# Minibinder designs against a Ruegeria 2'-5' RNA ligase family protein

Target, a 2'-5' RNA ligase family protein from Ruegeria: MKANVASFSIWMLPEEPLLTDLSKRIKRFADANGTPSFIPHVTLVGDIAGEEAELKATLGKFSAGLSSCNLTVTGIGAENVFFKSLYLDLAPTADLVREQEKLASALPASQRPRDFLPHVSVAYGPIAPEIKSAEAHVYEDMIGTQISFRRLHLVRSSQNVPVEDWNILQSFDLASI

Starting minibinder: MSEVEKLFEEAKKLLKEKYKNKSPKSRKEYIKESKHVEKVFKEYPEKDVFQFLRFQIYKLKKE

A model of the two together, with the target as the first chain:
Amino acid sequence: MKANVASFSIWMLPEEPLLTDLSKRIKRFADANGTPSFIPHVTLVGDIAGEEAELKATLGKFSAGLSSCNLTVTGIGAENVFFKSLYLDLAPTADLVREQEKLASALPASQRPRDFLPHVSVAYGPIAPEIKSAEAHVYEDMIGTQISFRRLHLVRSSQNVPVEDWNILQSFDLASI
Amino acid sequence: MSEVEKLFEEAKKLLKEKYKNKSPKSRKEYIKESKHVEKVFKEYPEKDVFQFLRFQIYKLKKE
Repeated sequence: MKANVASFSIWMLPEEPLLTDLSKRIKRFADANGTPSFIPHVTLVGDIAGEEAELKATLGKFSAGLSSCNLTVTGIGAENVFFKSLYLDLAPTADLVREQEKLASALPASQRPRDFLPHVSVAYGPIAPEIKSAEAHVYEDMIGTQISFRRLHLVRSSQNVPVEDWNILQSFDLASI
Repeated sequence: MSEVEKLFEEAKKLLKEKYKNKSPKSRKEYIKESKHVEKVFKEYPEKDVFQFLRFQIYKLKKE
């Protein structure tokens, strides 16, 4: 039964100094609004079931074939979805889309959108509309900038794992740009 | 009682306990927080309500 619970995700984290800068802003917003704090990330594949050791072996193989990337922020999104309440939209490259499909196909069954649309959440909901609009305004200067990703991360994180228990289990370097 | 309804009742109990022996100013804060929890419970999809309530309970117990 426990092996059937989707408890893992595959993330990419922004490179420093942005990782630290976003993390601090996310925490300040979360503390002020009584919402969860979290590490900023792109989810490549979420809600993955299976065994940690097998997932690590799979990721070791795939990380060698996935290059570091820079993704452009194309806009600020907002939805009434808890884990996608306020976010930075990113433009994927064709290479990233292709490799994400290969990775997702190699993993134990999970729900996936047909199209991979990478994003970096900056707040989890629910959030009052006026508070969300004001926070979105703060991020507008990021539109058109690039976020760099150089590592792949196996994470204990899913819709079935409390946010406060999320943690990175292992990281894998991606090939140089 | 559904799992989400159980969490809702637990969150309300913990909120009431947090403010039980507080000033009149704290009563305004209690009413505001209580109304927010009720609004989320009534207006959001069940999965989102579950995530919200689990986090509220965690936060209230940590205090």

All structures and binding outcomes here were predicted by computation, and none was measured.

Design 1. Q51S/F52W/K59L changed the third helix of the starting binder, the initial reference. Q51 had rested against target F82 and F83 and hydrogen-bonded to the backbone of target Q159. F52 had touched target F82 and P126, while K59 only grazed target G34. With these mutations in the binder, predicted affinity fell. No reliable bound structure emerged. Serine may have been too short to reach the aromatic pair, or tryptophan too bulky for its place, but the effects could not be separated.

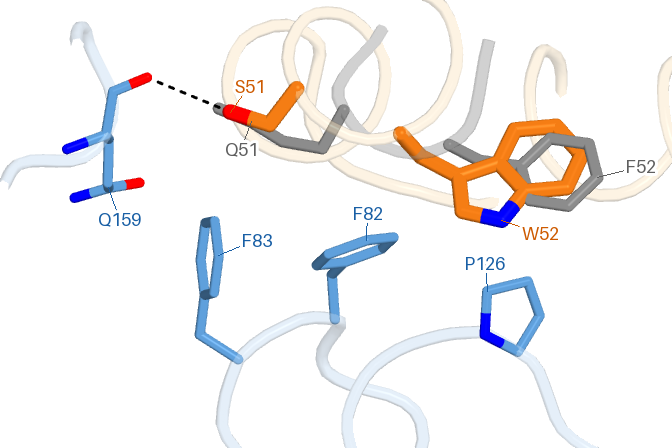
Q51S/F52W near target F82, F83, P126 and Q159, with old side chains in gray, new ones in orange and target residues in blue. The close-ups each come from a single predicted structure, whose polar contacts are dashed; a bond that most other predictions lack is treated as absent in the text.

Design 2. D48W/K59L replaced a third-helix aspartate that lay against target F82, along with the lysine at the edge of target G34. The mutant looked like a step backward in predicted binding. The model could not place it on the target with confidence. A large, rigid indole may have fitted poorly beside F82, although K59L, shared with design 1, could also have been responsible.

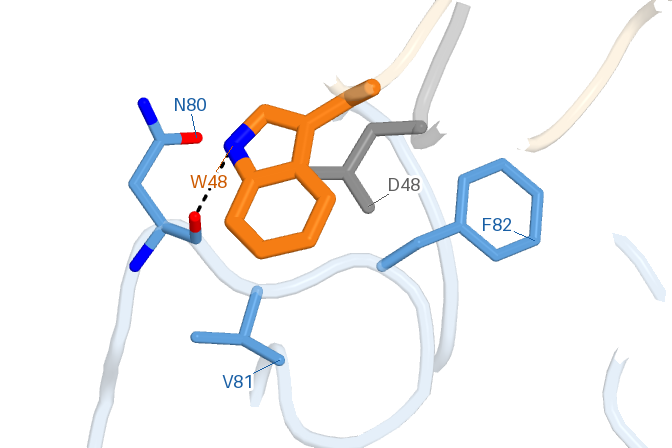
D48W beside target N80, V81 and F82.

Design 3. Q51N/F52Y shortened the glutamine that reached target F82, F83 and Q159, and added a hydroxyl to the ring that met target F82 and P126. Under these mutations, the modelled interface became weaker. The binding position was again uncertain. Both changes were conservative, but asparagine has less reach, and a tyrosine hydroxyl is costly to bury without a partner. Either might have upset a close fit.

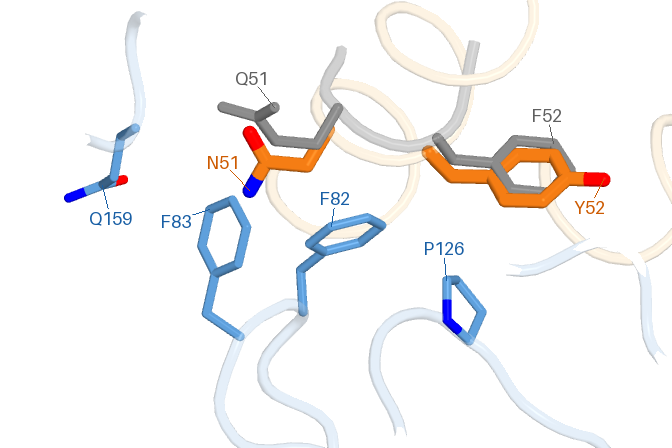
Q51N/F52Y with target F82, F83, P126 and Q159.

Design 4. Q51H/I57V altered the same glutamine and trimmed a third-helix isoleucine that had no stable contact with the target. The mutant was expected to bind more avidly than the reference. H51 kept the contacts with target F82 and F83 without the hydrogen bond to Q159, and V57 stayed out of the interface. A flat imidazole plausibly suited the phenylalanines better than an amide did, though an indirect contribution from I57V could not be excluded. Both mutations were carried forward in the new reference.

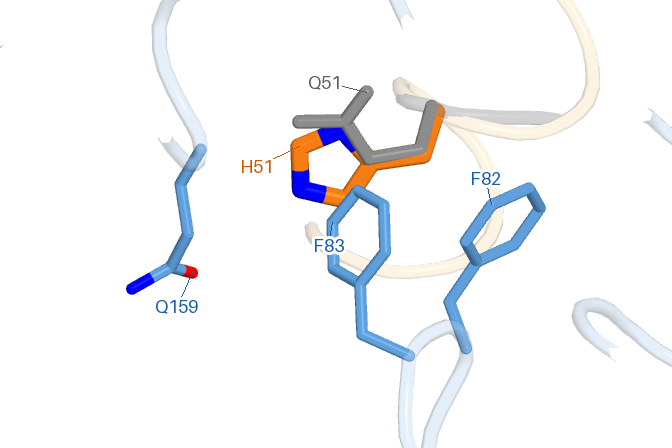
Q51H with target F82, F83 and Q159.

Design 5. K47L/R54L exchanged two positively charged residues of the third helix for leucine. In the reference, K47 hydrogen-bonded to target Q159 and R54 lay against target P162. Predicted affinity went down sharply, and no dependable complex was obtained. Leucine could neither form the lysine's hydrogen bond nor match the arginine's length, so the binder may have lost its hold on this target loop. The reference remained design 4.

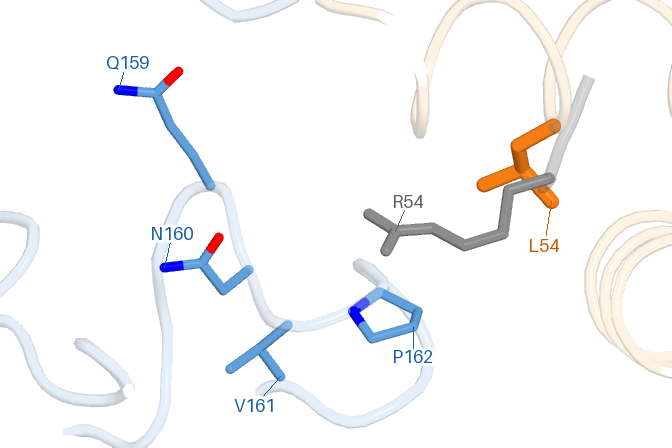
R54L beside the target loop of Q159, N160, V161 and P162.

Design 6. R54I/Q56H replaced the arginine on target P162 and a third-helix glutamine that hydrogen-bonded to the backbone of target G34. For this binder, the pair was predicted to hinder binding. The model settled on no clear arrangement of the two proteins. Isoleucine is short and branches close to the backbone, and histidine holds its polar atoms differently from glutamine, so either original contact could have been lost.

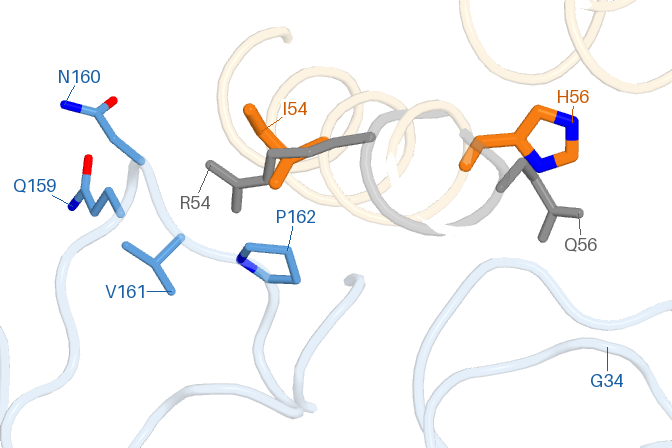
R54I/Q56H with target G34 and the stretch from Q159 to P162.

Design 7. F55L changed only the third-helix phenylalanine that sat against target T35 and P36. With leucine there, predicted affinity fell steeply. The mutant had no convincing bound position, and the loss could be assigned to this one residue. Since leucine is also hydrophobic, the site seemed to need the size and flat face of the ring. Aromatic rings often stack well against proline and the neighbouring backbone.

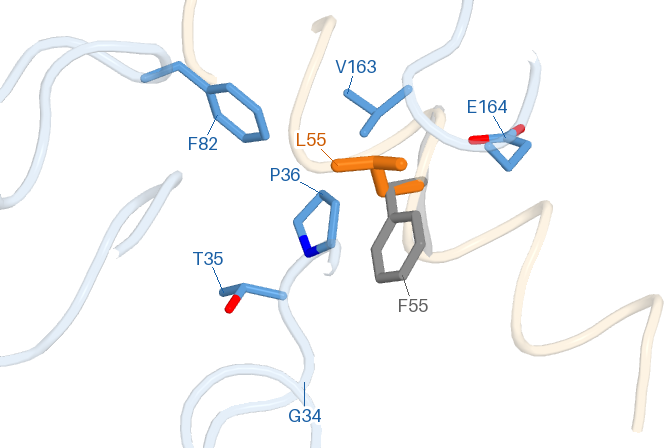
F55L, laid onto the earlier design's pose, with target G34, T35, P36, F82, V163 and E164.

Design 8. R54A/F55K removed the arginine that met target P162 and put a lysine in place of the ring on target T35 and P36. This mutant looked like a long step backward in the predictions, which gave no trustworthy complex. Alanine offered little reach, and lysine brought a flexible, charged chain where a flat nonpolar surface had been. Given design 7, losing F55 might have been enough, so the cost of R54A remained unknown.

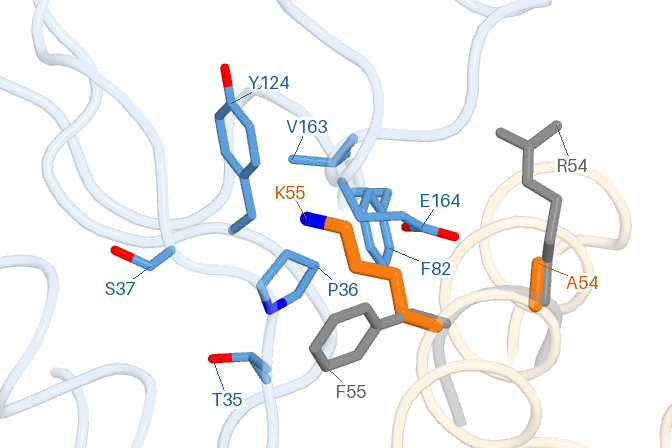
R54A/F55K, laid onto the earlier design's pose, with target residues including T35, P36, F82 and E164.

Design 9. D48M replaced the aspartate that, in the design 4 reference, touched target V81 and F82 and hydrogen-bonded to the F82 backbone. Under this single mutation, the modelled interface became much stronger. M48 lay against target N80, V81 and F82 and extended to G125 and P126 on a second loop. The hydrogen bond disappeared, as did the contact between binder F52 and target F82. Methionine probably filled the largely nonpolar space between the loops while sparing the cost of burying a charge. Its flexibility may also have allowed a fit that the tryptophan of design 2 could not achieve. This design became the reference.

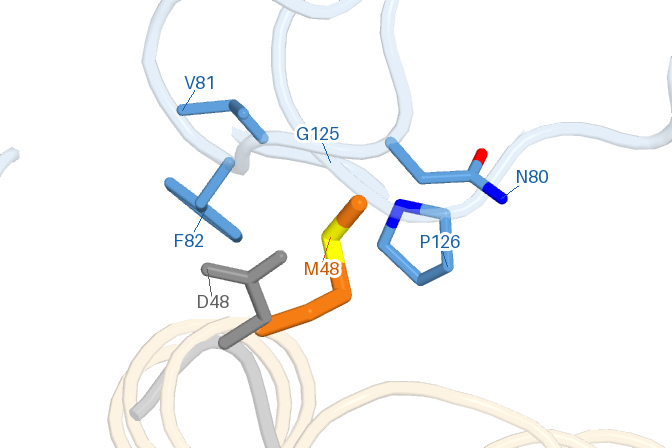
D48M with target N80, V81, F82, G125 and P126.

Design 10. A11V/K47E enlarged an alanine in the first helix and reversed the charge at position 47. Neither residue had a steady target contact in the reference, where K47 no longer held Q159. The mutant was predicted to bind more avidly than the reference. E47 lay against target F82 and hydrogen-bonded to its backbone, while V11 made no lasting contact. Glutamate may have restored the kind of backbone bond given up with D48, now from the neighbouring position. That made K47E the likelier contributor, although it was not tested alone. Both mutations were kept.

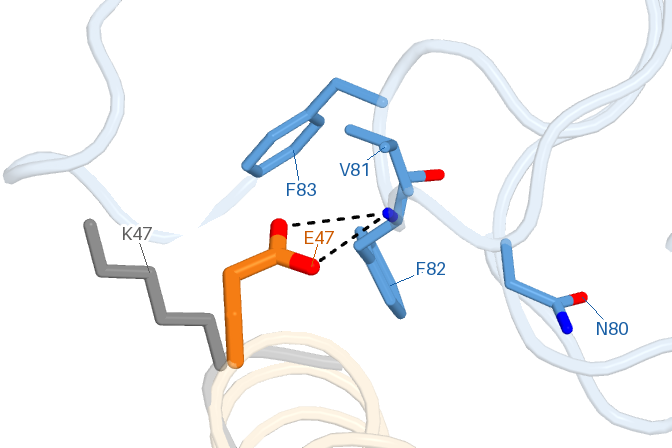
K47E with target N80, V81, F82 and F83.

Design 11. M48R replaced the methionine that spanned target N80, V81, F82, G125 and P126. Computed affinity went down by a large margin, and the binder could not be positioned reliably. Arginine is also long and flexible, but its bulky, charged tip was probably unwelcome between these loops. Together with the aspartate and tryptophan results, this suggested a preference for a slender, uncharged side chain. The reference remained design 10.

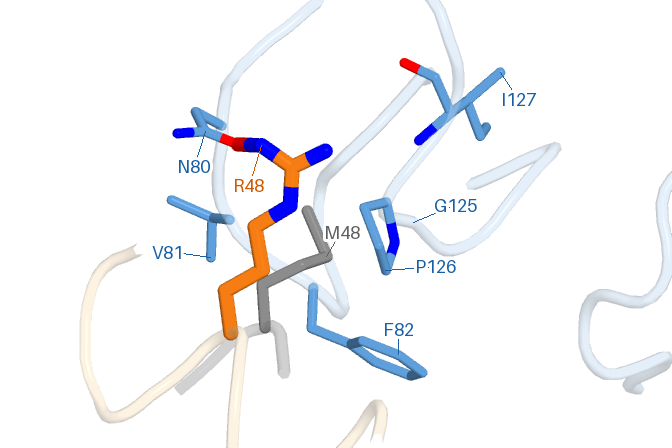
M48R with target N80, V81, F82, G125, P126 and I127.

Design 12. H36R changed a histidine in the binder's second helix that only brushed target N33. For this binder, the mutation was predicted to be about neutral for binding. R36 gained a hydrogen bond to the N33 backbone, with no clear benefit. An exposed bond at the rim may have done little more than replace one to water, while restricting a flexible side chain. The reference was unchanged.

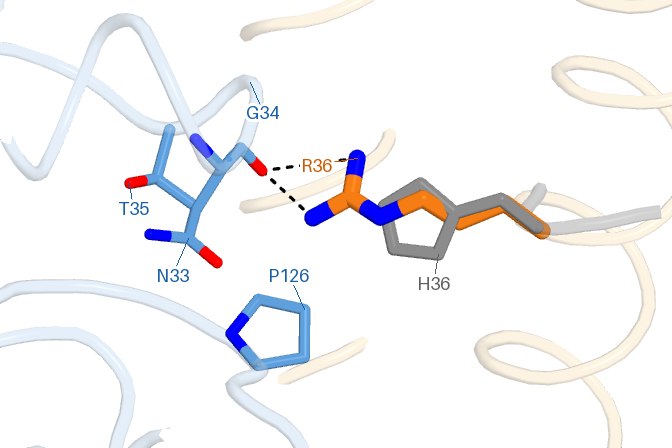
H36R with target N33, G34, T35 and P126.

Design 13. S34T/H36R/V49A combined the same replacement of the histidine near target N33 with changes to binder S34 in the second helix and V49 in the third, neither of which steadily touched the target. With these mutations in the binder, predicted affinity rose. R36 now hydrogen-bonded to the backbones of both target N33 and P126, while T34 and A49 remained without stable target contacts. Since H36R alone had been neutral, one or both of the other changes evidently mattered, perhaps by adjusting the helices so that the arginine could bridge the two sites. All three were carried forward.

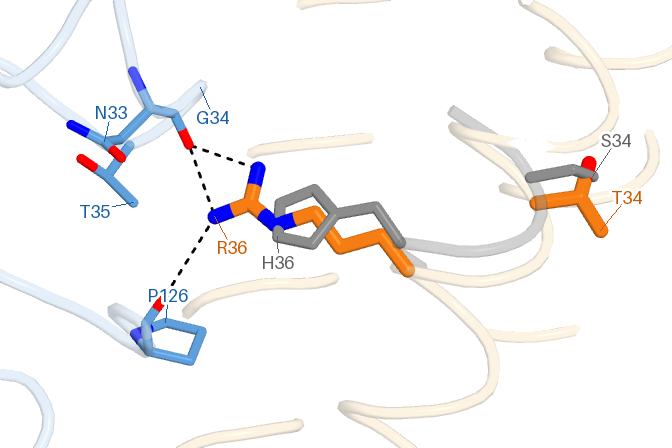
S34T/H36R with target N33, G34, T35 and P126.

Design 14. P45D/H51V/F52T changed a proline in the loop before the third helix, which touched target N80, and two ring-bearing residues. H51 had rested on target F82 and F83, and F52 on target T35 and P126. The mutant looked like a severe setback for predicted binding, with no well-defined complex. Valine and threonine offer less surface than the rings and are less favorable in a helix, and losing proline may have loosened the loop. The loss could not be pinned on any one mutation.

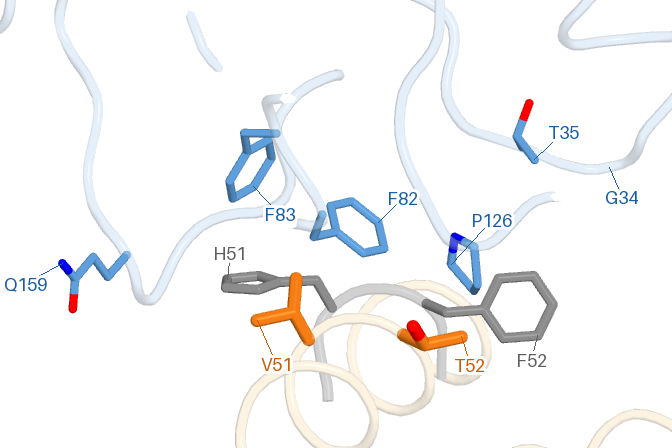
H51V/F52T with target G34, T35, F82, F83, P126 and Q159.

Design 15. P45A/F55N/Q56E replaced the proline on target N80, the phenylalanine covering target G34, T35 and P36, and the glutamine bonded to the G34 backbone. The modelled interface became far weaker. A45 lost steady contact, N55 touched only target P36, and E56 merely skimmed G34. Binder R36 traded its bonds to target N33 and P126 for one to the G34 backbone, and E47 no longer lay against target F82. New contacts, from binder F52 to target F82 and from binder R54 to the target Q159 backbone, did not compensate. Loss of the F55 ring was a likely cause. Glutamate also normally cannot donate a hydrogen bond to a backbone carbonyl as glutamine can.

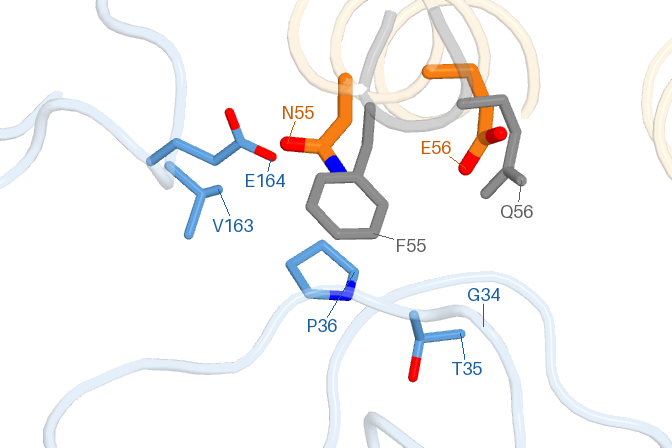
F55N/Q56E with target G34, T35, P36, V163 and E164.

Design 16. R36K/F55M/K59A changed the arginine bridging target N33 and P126, the ring on target G34, T35 and P36, and the lysine that grazed G34. The mutant was expected to bind less avidly than the reference. K36 kept only the bond to N33, M55 shifted to target F83, P162 and V163, and A59 lightly touched target E164. Binder Y44 gained a bond to the target I127 backbone, E47 moved its packing from target F82 to V81, and F52 moved from target T35 to F82. Binder R54 lost target P162. Methionine apparently could not hold the ring's site, and lysine lacks arginine's broad bonding tip, but neither effect was isolated. These mutations were not kept.

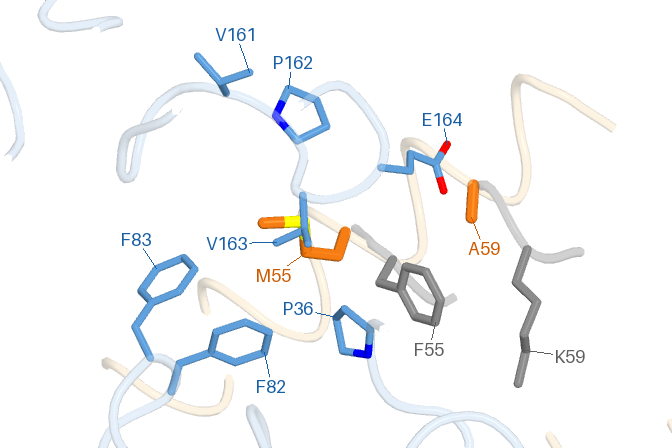
F55M/K59A with target P36, F82, F83 and the stretch from V161 to E164.

The best design overall was design 13, which carried A11V/S34T/H36R/K47E/D48M/V49A/Q51H/I57V. It had a confidently modelled interface and was predicted to bind far better than the starting binder.

Final sequence: MSEVEKLFEEVKKLLKEKYKNKSPKSRKEYIKETKRVEKVFKEYPEEMAFHFLRFQVYKLKKE

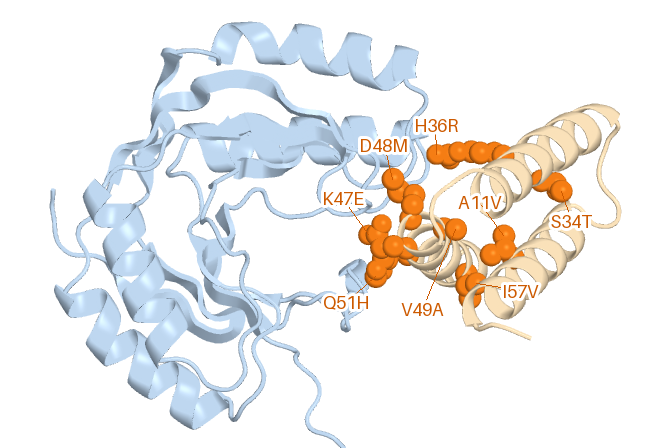
The whole final complex, with the target in pale blue, the binder in pale orange and side chains that differ from the start as orange spheres.

For this target, the predictions favored a third helix that laid nonpolar and aromatic side chains across several loops. The clearest preferences were a flexible, uncharged methionine at binder position 48, between target N80–F82 and G125–P126, and a phenylalanine at 55 over target G34–P36. Evidence from combined mutations also favored histidine at 51 against target F82 and F83, phenylalanine at 52 against target T35 and P126, and a long arginine at 54 beside target P162.

Around that core, the favored polar residues bonded to the target's backbone: binder E47 to F82, Q56 to G34, and R36 to N33 and P126, the last paying off only alongside S34T/V49A. Binder V40 and Y44 on target P126, P45 on target N80 and Y58 on target E164 completed the interface, though none was tested alone. The predictions argued against charge and possibly rigid bulk at 48, against every nonaromatic replacement tried at 55, and against assuming that an added hydrogen bond at the rim would strengthen binding.